# Minibinder design against a nucleotidyltransferase domain-containing protein

Target, a nucleotidyltransferase domain-containing protein: MRVERVLREFVEECKKRFGENLVSVVLFGSRVKGYASEFSDYDVLIIAKDLPDIKERLDLVSSIEDKIFEKYRIKISSILLEPEEIFEPINPLLFGVLTGHKVLFGREKFNENLSKAKKWIDKMDPVYFEGGREWRIKDLI

Starting minibinder: NEKQSELNYLKSKFFHLAVYFIILVYKLPKEGDDSDKVKDIIEQIIEILQAIIETAKEIIELLQ

The two are predicted to dock like this:
């Protein structure tokens, strides 16, 4: 399938840009959760260490996204975060990822970090995310 | 349909900008930090809010 090749090339661009600082690349949103249309973009979370200020991050992801769009005409919408920025308990993006995701790169590190985040959530506020199948915080967002 | 694809992209962009805004708000010190750090974070918040407004305007224009 063309999309799998496109996503692999996107990951390779991330590796070129972030090198050893790249931690994980994770597909989420409608393409994973089954409500995508043919017009849906691909939502991607890029986790990397030692990132610049957010304005510079916007430029970095735009350059990669534009390269993929020019070559394949596939729109990828990515967000670039540090590990501590995504695994905080009250980040609405984390809840969107927990309800459905596919790890494209760095599966072991991502699962390790996610497990730690779940322990903190359970310890501070026992909001149930697994087994219950419901996203109460998602309804407020 | 290119209009629908662009709308979906702009909505995703809007959501990502909102996440960045939330992260910046959490980084804003409540007490004890020097004024240079507060100023830097506030300046980044201003830039993100400007991008949010621009994206919202693009969405509205596309829907006309």
């Amino acid at each position: 399938m063309r999309v799998e090749r496109v996503l692999r090339e996107f990951v390779e661009e991330c590796k070129k840009r972030f090198g050893e600082n790249l931690v994980s690349v994770v597909l989420f949103g409608s393409r994973v959760k089954g409500y995508a249309s043919e017009f849906s973009d691909y939502d991607v979370l890029i986790i990397a260490k030692d990132l610049p200020d957010i304005k510079e991050r916007l430029d970095l992801v735009s350059s990669i996204e534009d390269k993929i769009f020019e070559k394949y005409r596939i729109k990828i919408s990515s967000i670039l975060l540090e590990p501590e920025e995504i695994f905080e308990p009250i980040n609405p993006l984390l809840f969107g990822v927990l309800t459905g995701h596919k790890v494209l790169f760095g599966r072991e590190k991502f699962n390790e970090n996610l497990s730690k985040a779940k322990k903190w959530i359970d310890k501070m506020d026992p909001v149930y995310f697994e087994g219950g199948r419901e996203w109460r915080i998602k309804d407020l967002i | 349909n290119e209009k629908q694809s662009e709308l979906n992209y702009l909505k995703s962009k809007f959501f990502h900008l909102a996440v960045y805004f939330i992260i910046l708000v959490y980084k804003l010190p409540k007490e004890g930090d020097d004024s240079d750090k507060v100023k830097d974070i506030i300046e980044q918040i201003i830039e993100i809010l400007q991008a949010i407004i621009e994206t919202a305007k693009e969405i509205i224009e596309l829907l006309q």

All structures and effects on binding described here come from computation, not from experiment.

## 1. Y9F/E47D

Predicted affinity increases with Y9F/E47D. In the binder's first helix, Y9 packs against target K75. F9 keeps that contact and also reaches I76 and S77 on the adjoining target strand. In the second helix, D47 lies against target K55 just as E47 does.

Removing the hydroxyl may let the ring settle closer to the strand, although the two mutations are not tested separately. This variant becomes the parent sequence.

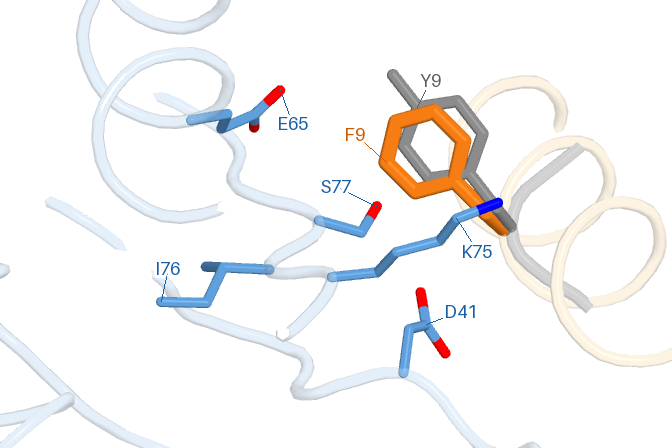
Y9F near target K75, I76 and S77, with the old side chain in gray, the new one in orange and target residues in blue. These views use one predicted model apiece and draw its polar contacts as dashes; the discussion ignores those that don't recur across predictions.

## 2. S5M

S5M raises predicted affinity. Near the start of the first helix, S5 touches only target F39, while M5 spans both F39 and K75. Binder Y20 also gains a contact with target R57. The longer, nonpolar methionine plausibly helps by covering the hydrocarbon part of the lysine side chain. S5M is carried forward.

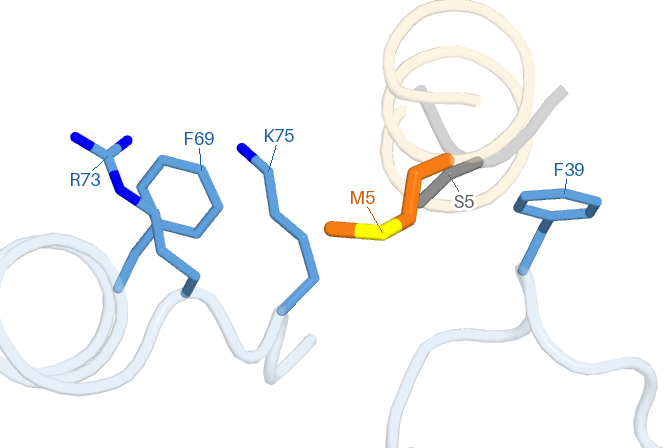
S5M with target F39, F69, R73 and K75.

## 3. K27E/Q44N

With K27E/Q44N, predicted affinity decreases sharply, and the binder can no longer be placed reliably on the target. In the parent sequence, K27 at the far end of the first helix forms a salt bridge with target E85, despite lying near the positive R57. Q44, in the second helix, rests on target D53 and hydrogen bonds to the backbone of I54.

Glutamate would turn the attraction to E85 into repulsion, and the shorter asparagine might fall short of the backbone. Either could contribute, and neither is kept.

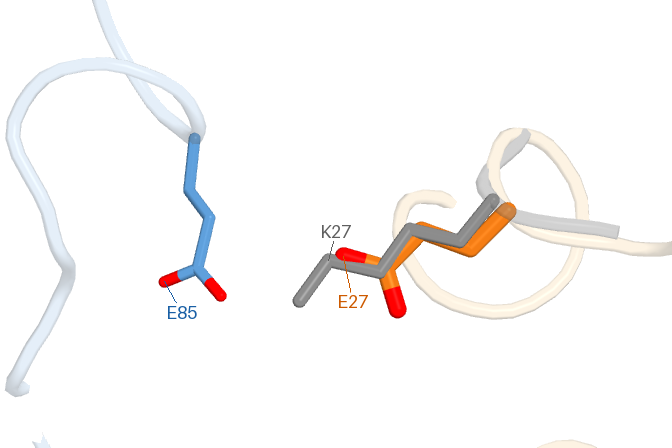
K27E beside target E85, with the variant laid onto the pose of the parent sequence.

## 4. I23R

Predicted affinity decreases for I23R. I23, in the first helix, packs against target L81 and E85. The arginine stays on E85 and hydrogen bonds to its backbone, but leaves L81. Nearby, binder I22 loses target P92 and binder L24 loses target I54, while binder Q44 gains packing on I54.

A long, charged side chain seems to disturb the surrounding nonpolar contacts by more than its hydrogen bond repays. I23 stays.

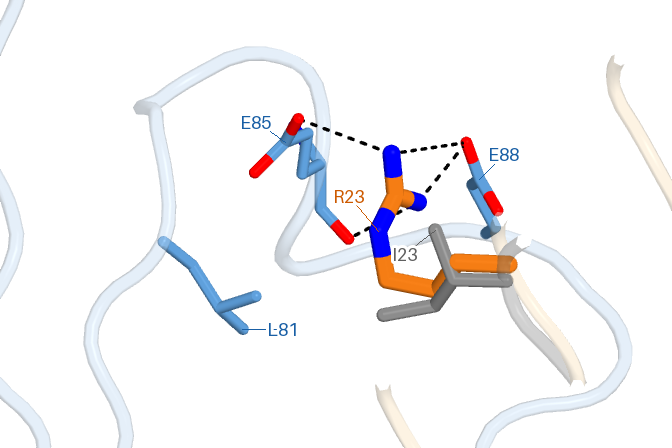
I23R with target L81, E85 and E88.

## 5. Y20G

Y20G causes a large decrease in predicted affinity and leaves no dependable model of the complex. From the middle of the first helix, Y20 packs against target I54, R57, L58, I79 and L81 and hydrogen bonds to the backbone of L80. Glycine has no side chain to fill this mostly hydrophobic pocket, and it also tends to destabilize helices. Both effects probably matter, and the parent sequence keeps Y20.

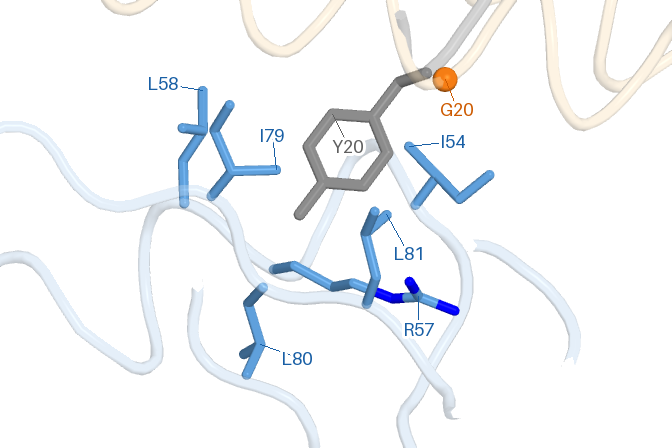
Y20G among target I54, R57, L58, I79, L80 and L81.

## 6. M5V

Predicted affinity is essentially unchanged by M5V. Valine touches target F39 and K75, as methionine does. Taken with S5M, this suggests that the benefit here comes from nonpolar character more than from length. M5 is retained.

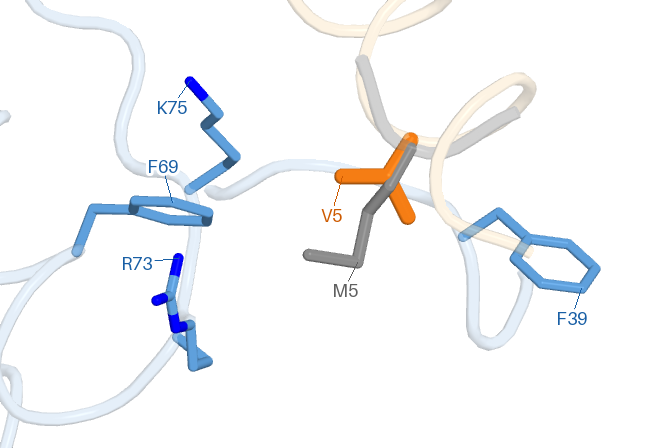
M5V with target F39, F69, R73 and K75.

## 7. H16F

H16F increases predicted affinity. H16, in the first helix, lies across the target strand at S77, S78 and I79 and hydrogen bonds to the backbone of S78. F16 gives up that bond but keeps the packing and extends it to target F28. One helical turn away, binder K13 now forms a salt bridge with target E65, packs on S77 and takes over the hydrogen bond to the S78 backbone.

The phenyl ring likely suits the nonpolar F28 and I79 better, with K13 supplying the polar partner that the strand would otherwise lose. H16F joins the parent sequence.

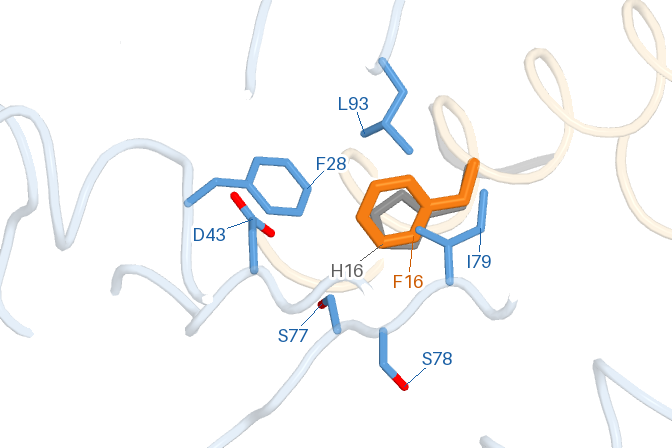
H16F with target F28, D43, S77, S78, I79 and L93.

## 8. V25Q/D36K

V25Q/D36K leaves predicted affinity about where it was. Position 25 is in the binder's first helix and position 36 in its second, and neither makes a lasting contact with the target before or after mutation. That probably explains why even a charge reversal is tolerated. The pair is not adopted.

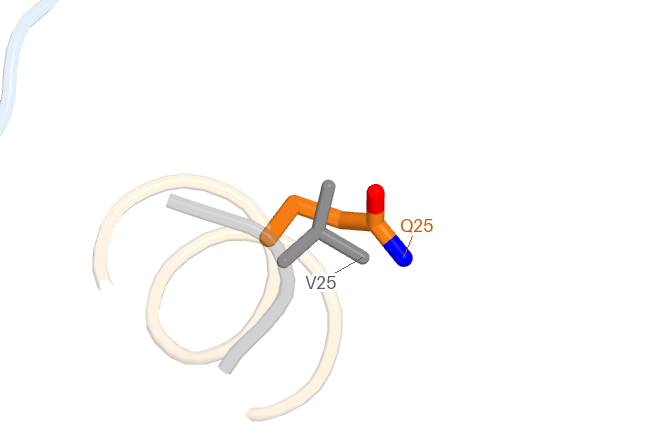
V25Q, with no target residue close enough to be drawn.

## 9. M5E/F16L

Predicted affinity falls steeply with M5E/F16L, and the binder's position on the target becomes uncertain. In the current parent sequence, M5 packs on target F69 and K75, and F16 covers target F28 and the strand from S77 to I79.

Glutamate brings a charge to a site where nonpolar residues have done well, and leucine replaces a broad, flat ring with a smaller, branched group. The loss cannot be divided between them from this variant, and both are discarded.

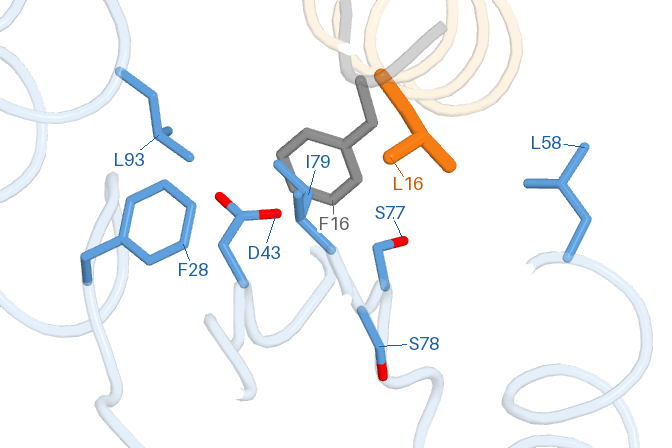
F16L with target F28, D43, L58, S77, S78, I79 and L93.

## 10. P29G

P29G has little effect on predicted affinity. The residue sits in the loop between the binder's helices, where neither proline nor glycine steadily touches the target. The extra flexibility appears to make no difference to the interface, and P29 remains.

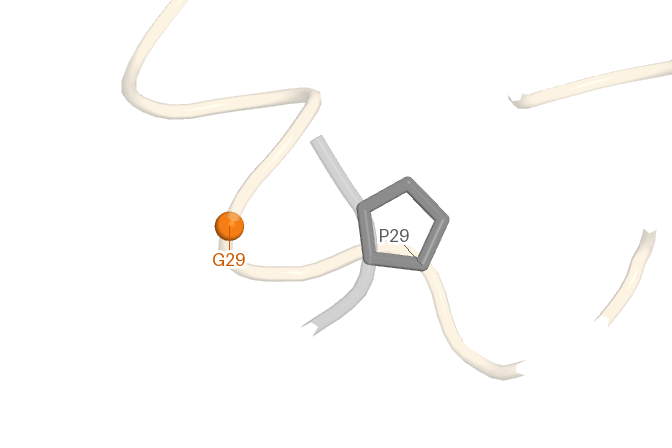
P29G, with the old binder laid onto the new pose and no target residue near enough to be drawn.

## 11. D40N

Predicted affinity holds steady with D40N. In the second helix, D40 lies close to the like charge of target D53, and asparagine replaces that pairing with a hydrogen bond. The chemistry looks more favorable, but water may already screen the repulsion at this edge of the interface. The parent sequence keeps D40.

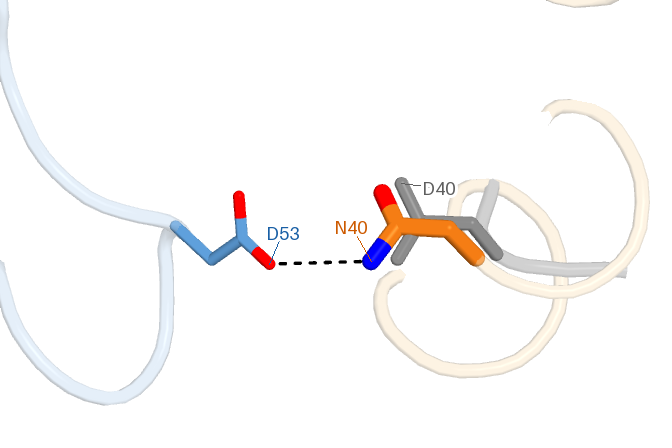
D40N beside target D53.

## 12. A18S/Y20L

For A18S/Y20L, predicted affinity stays about the same. Position 18, in the first helix, has no stable target contact as alanine or serine. L20 still packs on target I54 and I79, but lacks the tyrosine's contacts with R57, L58 and L81 and its bond to the L80 backbone. Meanwhile, binder F16 gains target D43 and L93, and binder Q44 gains packing on target I54.

These new contacts may compensate for the smaller side chain. Position 20 can therefore do without a ring, at least alongside A18S. Neither mutation is carried forward.

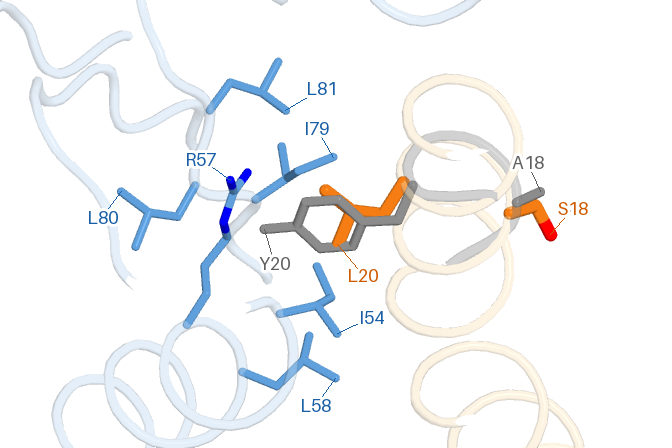
Y20L and A18S, with target I54, R57, L58, I79, L80 and L81.

## 13. N1S/F15M

N1S/F15M produces no appreciable change in predicted affinity. The binder's first residue only grazes target F39 in either form. F15, in the first helix, packs against target P92 and L93, whereas M15 holds no steady contact. Losing this packing at no evident cost suggests that it is peripheral. The parent sequence is unchanged.

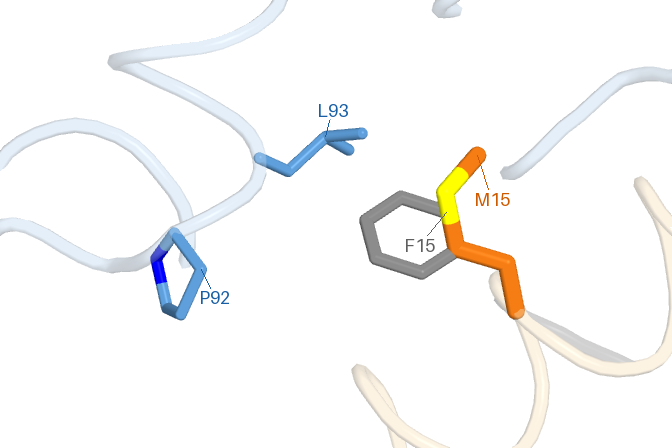
F15M with target P92 and L93.

## 14. Y20F

Y20F decreases predicted affinity. The ring still packs on target I54, L58, I79 and L81, but both the hydrogen bond to the L80 backbone and the R57 contact disappear. Binder K13 also loses its packing on target S77.

The hydroxyl appears useful for anchoring a ring in this pocket. It cannot be a strict requirement, since A18S/Y20L is tolerated without it. Leucine may allow compensating contacts that phenylalanine does not. Y20 is kept.

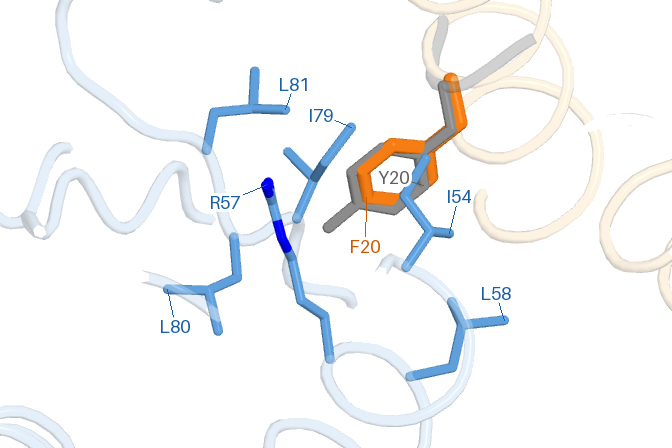
Y20F among target I54, R57, L58, I79, L80 and L81.

## 15. N8V/F16L

Predicted affinity goes down with N8V/F16L. N8, in the first helix, hydrogen bonds to the backbone of target F39, while valine only rests against S40. L16 stays on the target strand from S77 to I79 but does not reach F28. Binder S12 loses its hydrogen bond to target D43, and binder K13 loses its salt bridge with target E65 and its packing on S77. New packing by binder M5 on target F39 and binder I23 on target L81 does not make up the difference.

Both variants containing F16L lower predicted affinity, consistent with a preference for the aromatic ring, but each includes a second mutation. N8 and F16 stay.

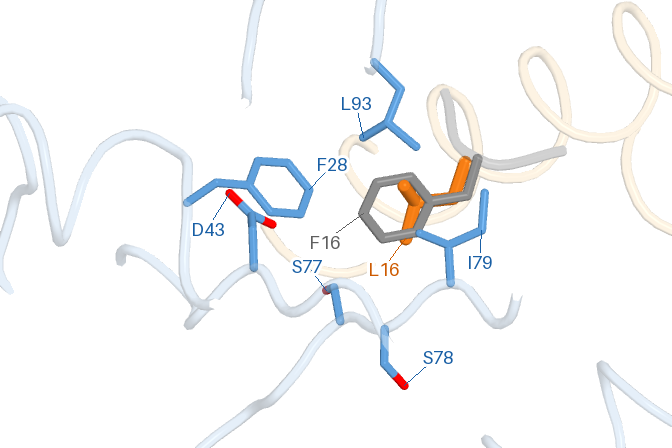
F16L with target F28, D43, S77, S78, I79 and L93.

## 16. K27A

K27A lowers predicted affinity. Alanine makes no steady target contact, so it removes both the salt bridge with target E85 and the proximity to the like charge of R57. Binder K13 also slips off target S77. The salt bridge seems to be worth more than the repulsion costs, which fits the larger loss with K27E/Q44N. K27 is retained.

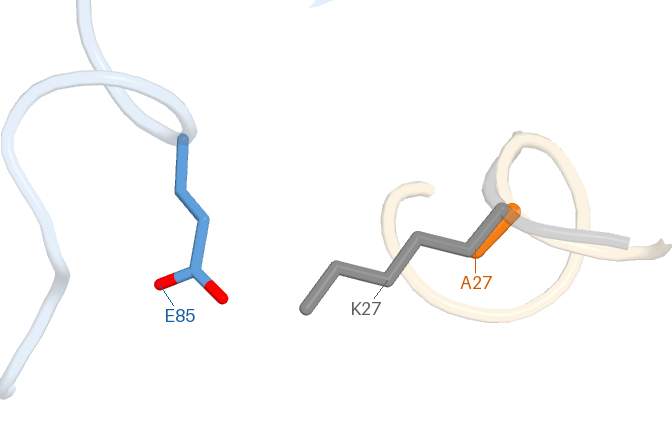
K27A beside target E85.

## 17. F9R/S12H

A large decrease in predicted affinity follows F9R/S12H. R9 still touches target K75, but brings a positive charge next to it and gives up the phenylalanine's packing on I76 and S77. One turn along the first helix, H12 preserves the serine's hydrogen bonds to target D41 and D43 and adds packing on D41 and S77. Binder K13 loses its contacts with target E65, S77 and S78, although binder I23 gains target L81.

Repulsion at position 9 and crowding by the histidine are both plausible causes, and this variant does not separate them. Neither mutation is adopted.

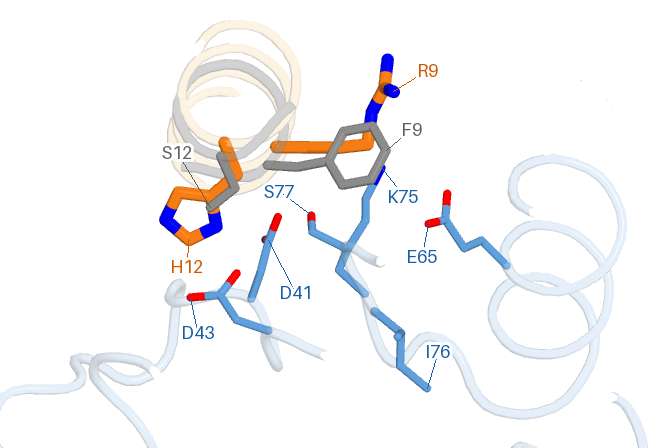
F9R and S12H with target D41, D43, E65, K75, I76 and S77.

## 18. Y26W

Predicted affinity barely moves with Y26W. Near the end of the first helix, Y26 packs on I90 in a target loop. Tryptophan covers P89 as well, and binder I23 gains target L81. The added contact may be too exposed to matter, and Y26 remains.

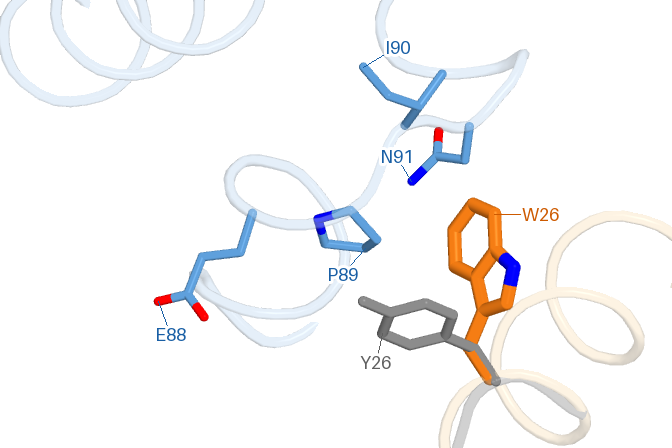
Y26W with target E88, P89, I90 and N91.

## The best design and what the target wants

The best design carries S5M/Y9F/H16F/E47D, which together give a large increase in predicted affinity over the starting minibinder and a confidently modelled interface.

Final sequence: NEKQMELNFLKSKFFFLAVYFIILVYKLPKEGDDSDKVKDIIEQIIDILQAIIETAKEIIELLQ

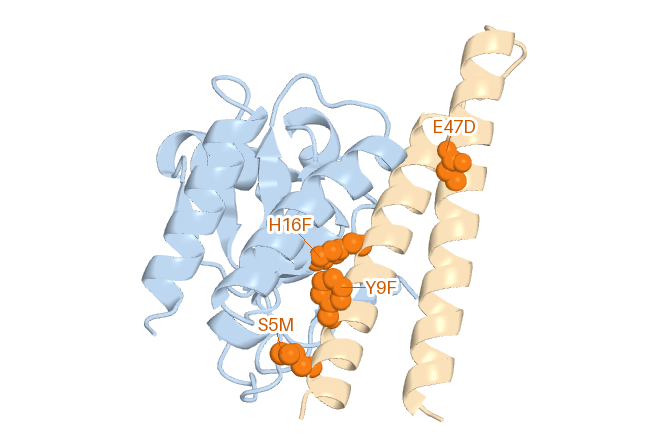
The whole final complex, with the target in pale blue, the binder in pale orange and the side chains that differ from the start as orange spheres.

The predictions favor a first helix that lays nonpolar side chains along the target's K75 to L81 stretch. Binder position 16 does best with phenylalanine reaching target F28. Position 20 needs a substantial side chain in the pocket around target I54 and I79: tyrosine works and adds a backbone hydrogen bond, leucine is tolerated alongside A18S, and phenylalanine is less favorable. Beside target K75, methionine or valine suits position 5, and phenylalanine appears to suit position 9, though it was introduced together with E47D. Position 23 prefers isoleucine to arginine.

Around this core, the predictions favor K27 paired with target E85. The best design also has binder K13 engaging target E65 and the S78 backbone, binder S12 bonded to target D41 and D43, and binder N8 bonded to the target F39 backbone, although none of these three is tested alone. Positions 1, 15, 18, 25, 26, 29, 36 and 40 accept the substitutions tried with no predicted gain.

The changes to avoid are emptying the pocket at position 20, removing the positive charge at 27 and placing arginine at 23. On the weaker evidence of paired mutations, the predictions also disfavor glutamate at 5, arginine at 9 and leucine at 16.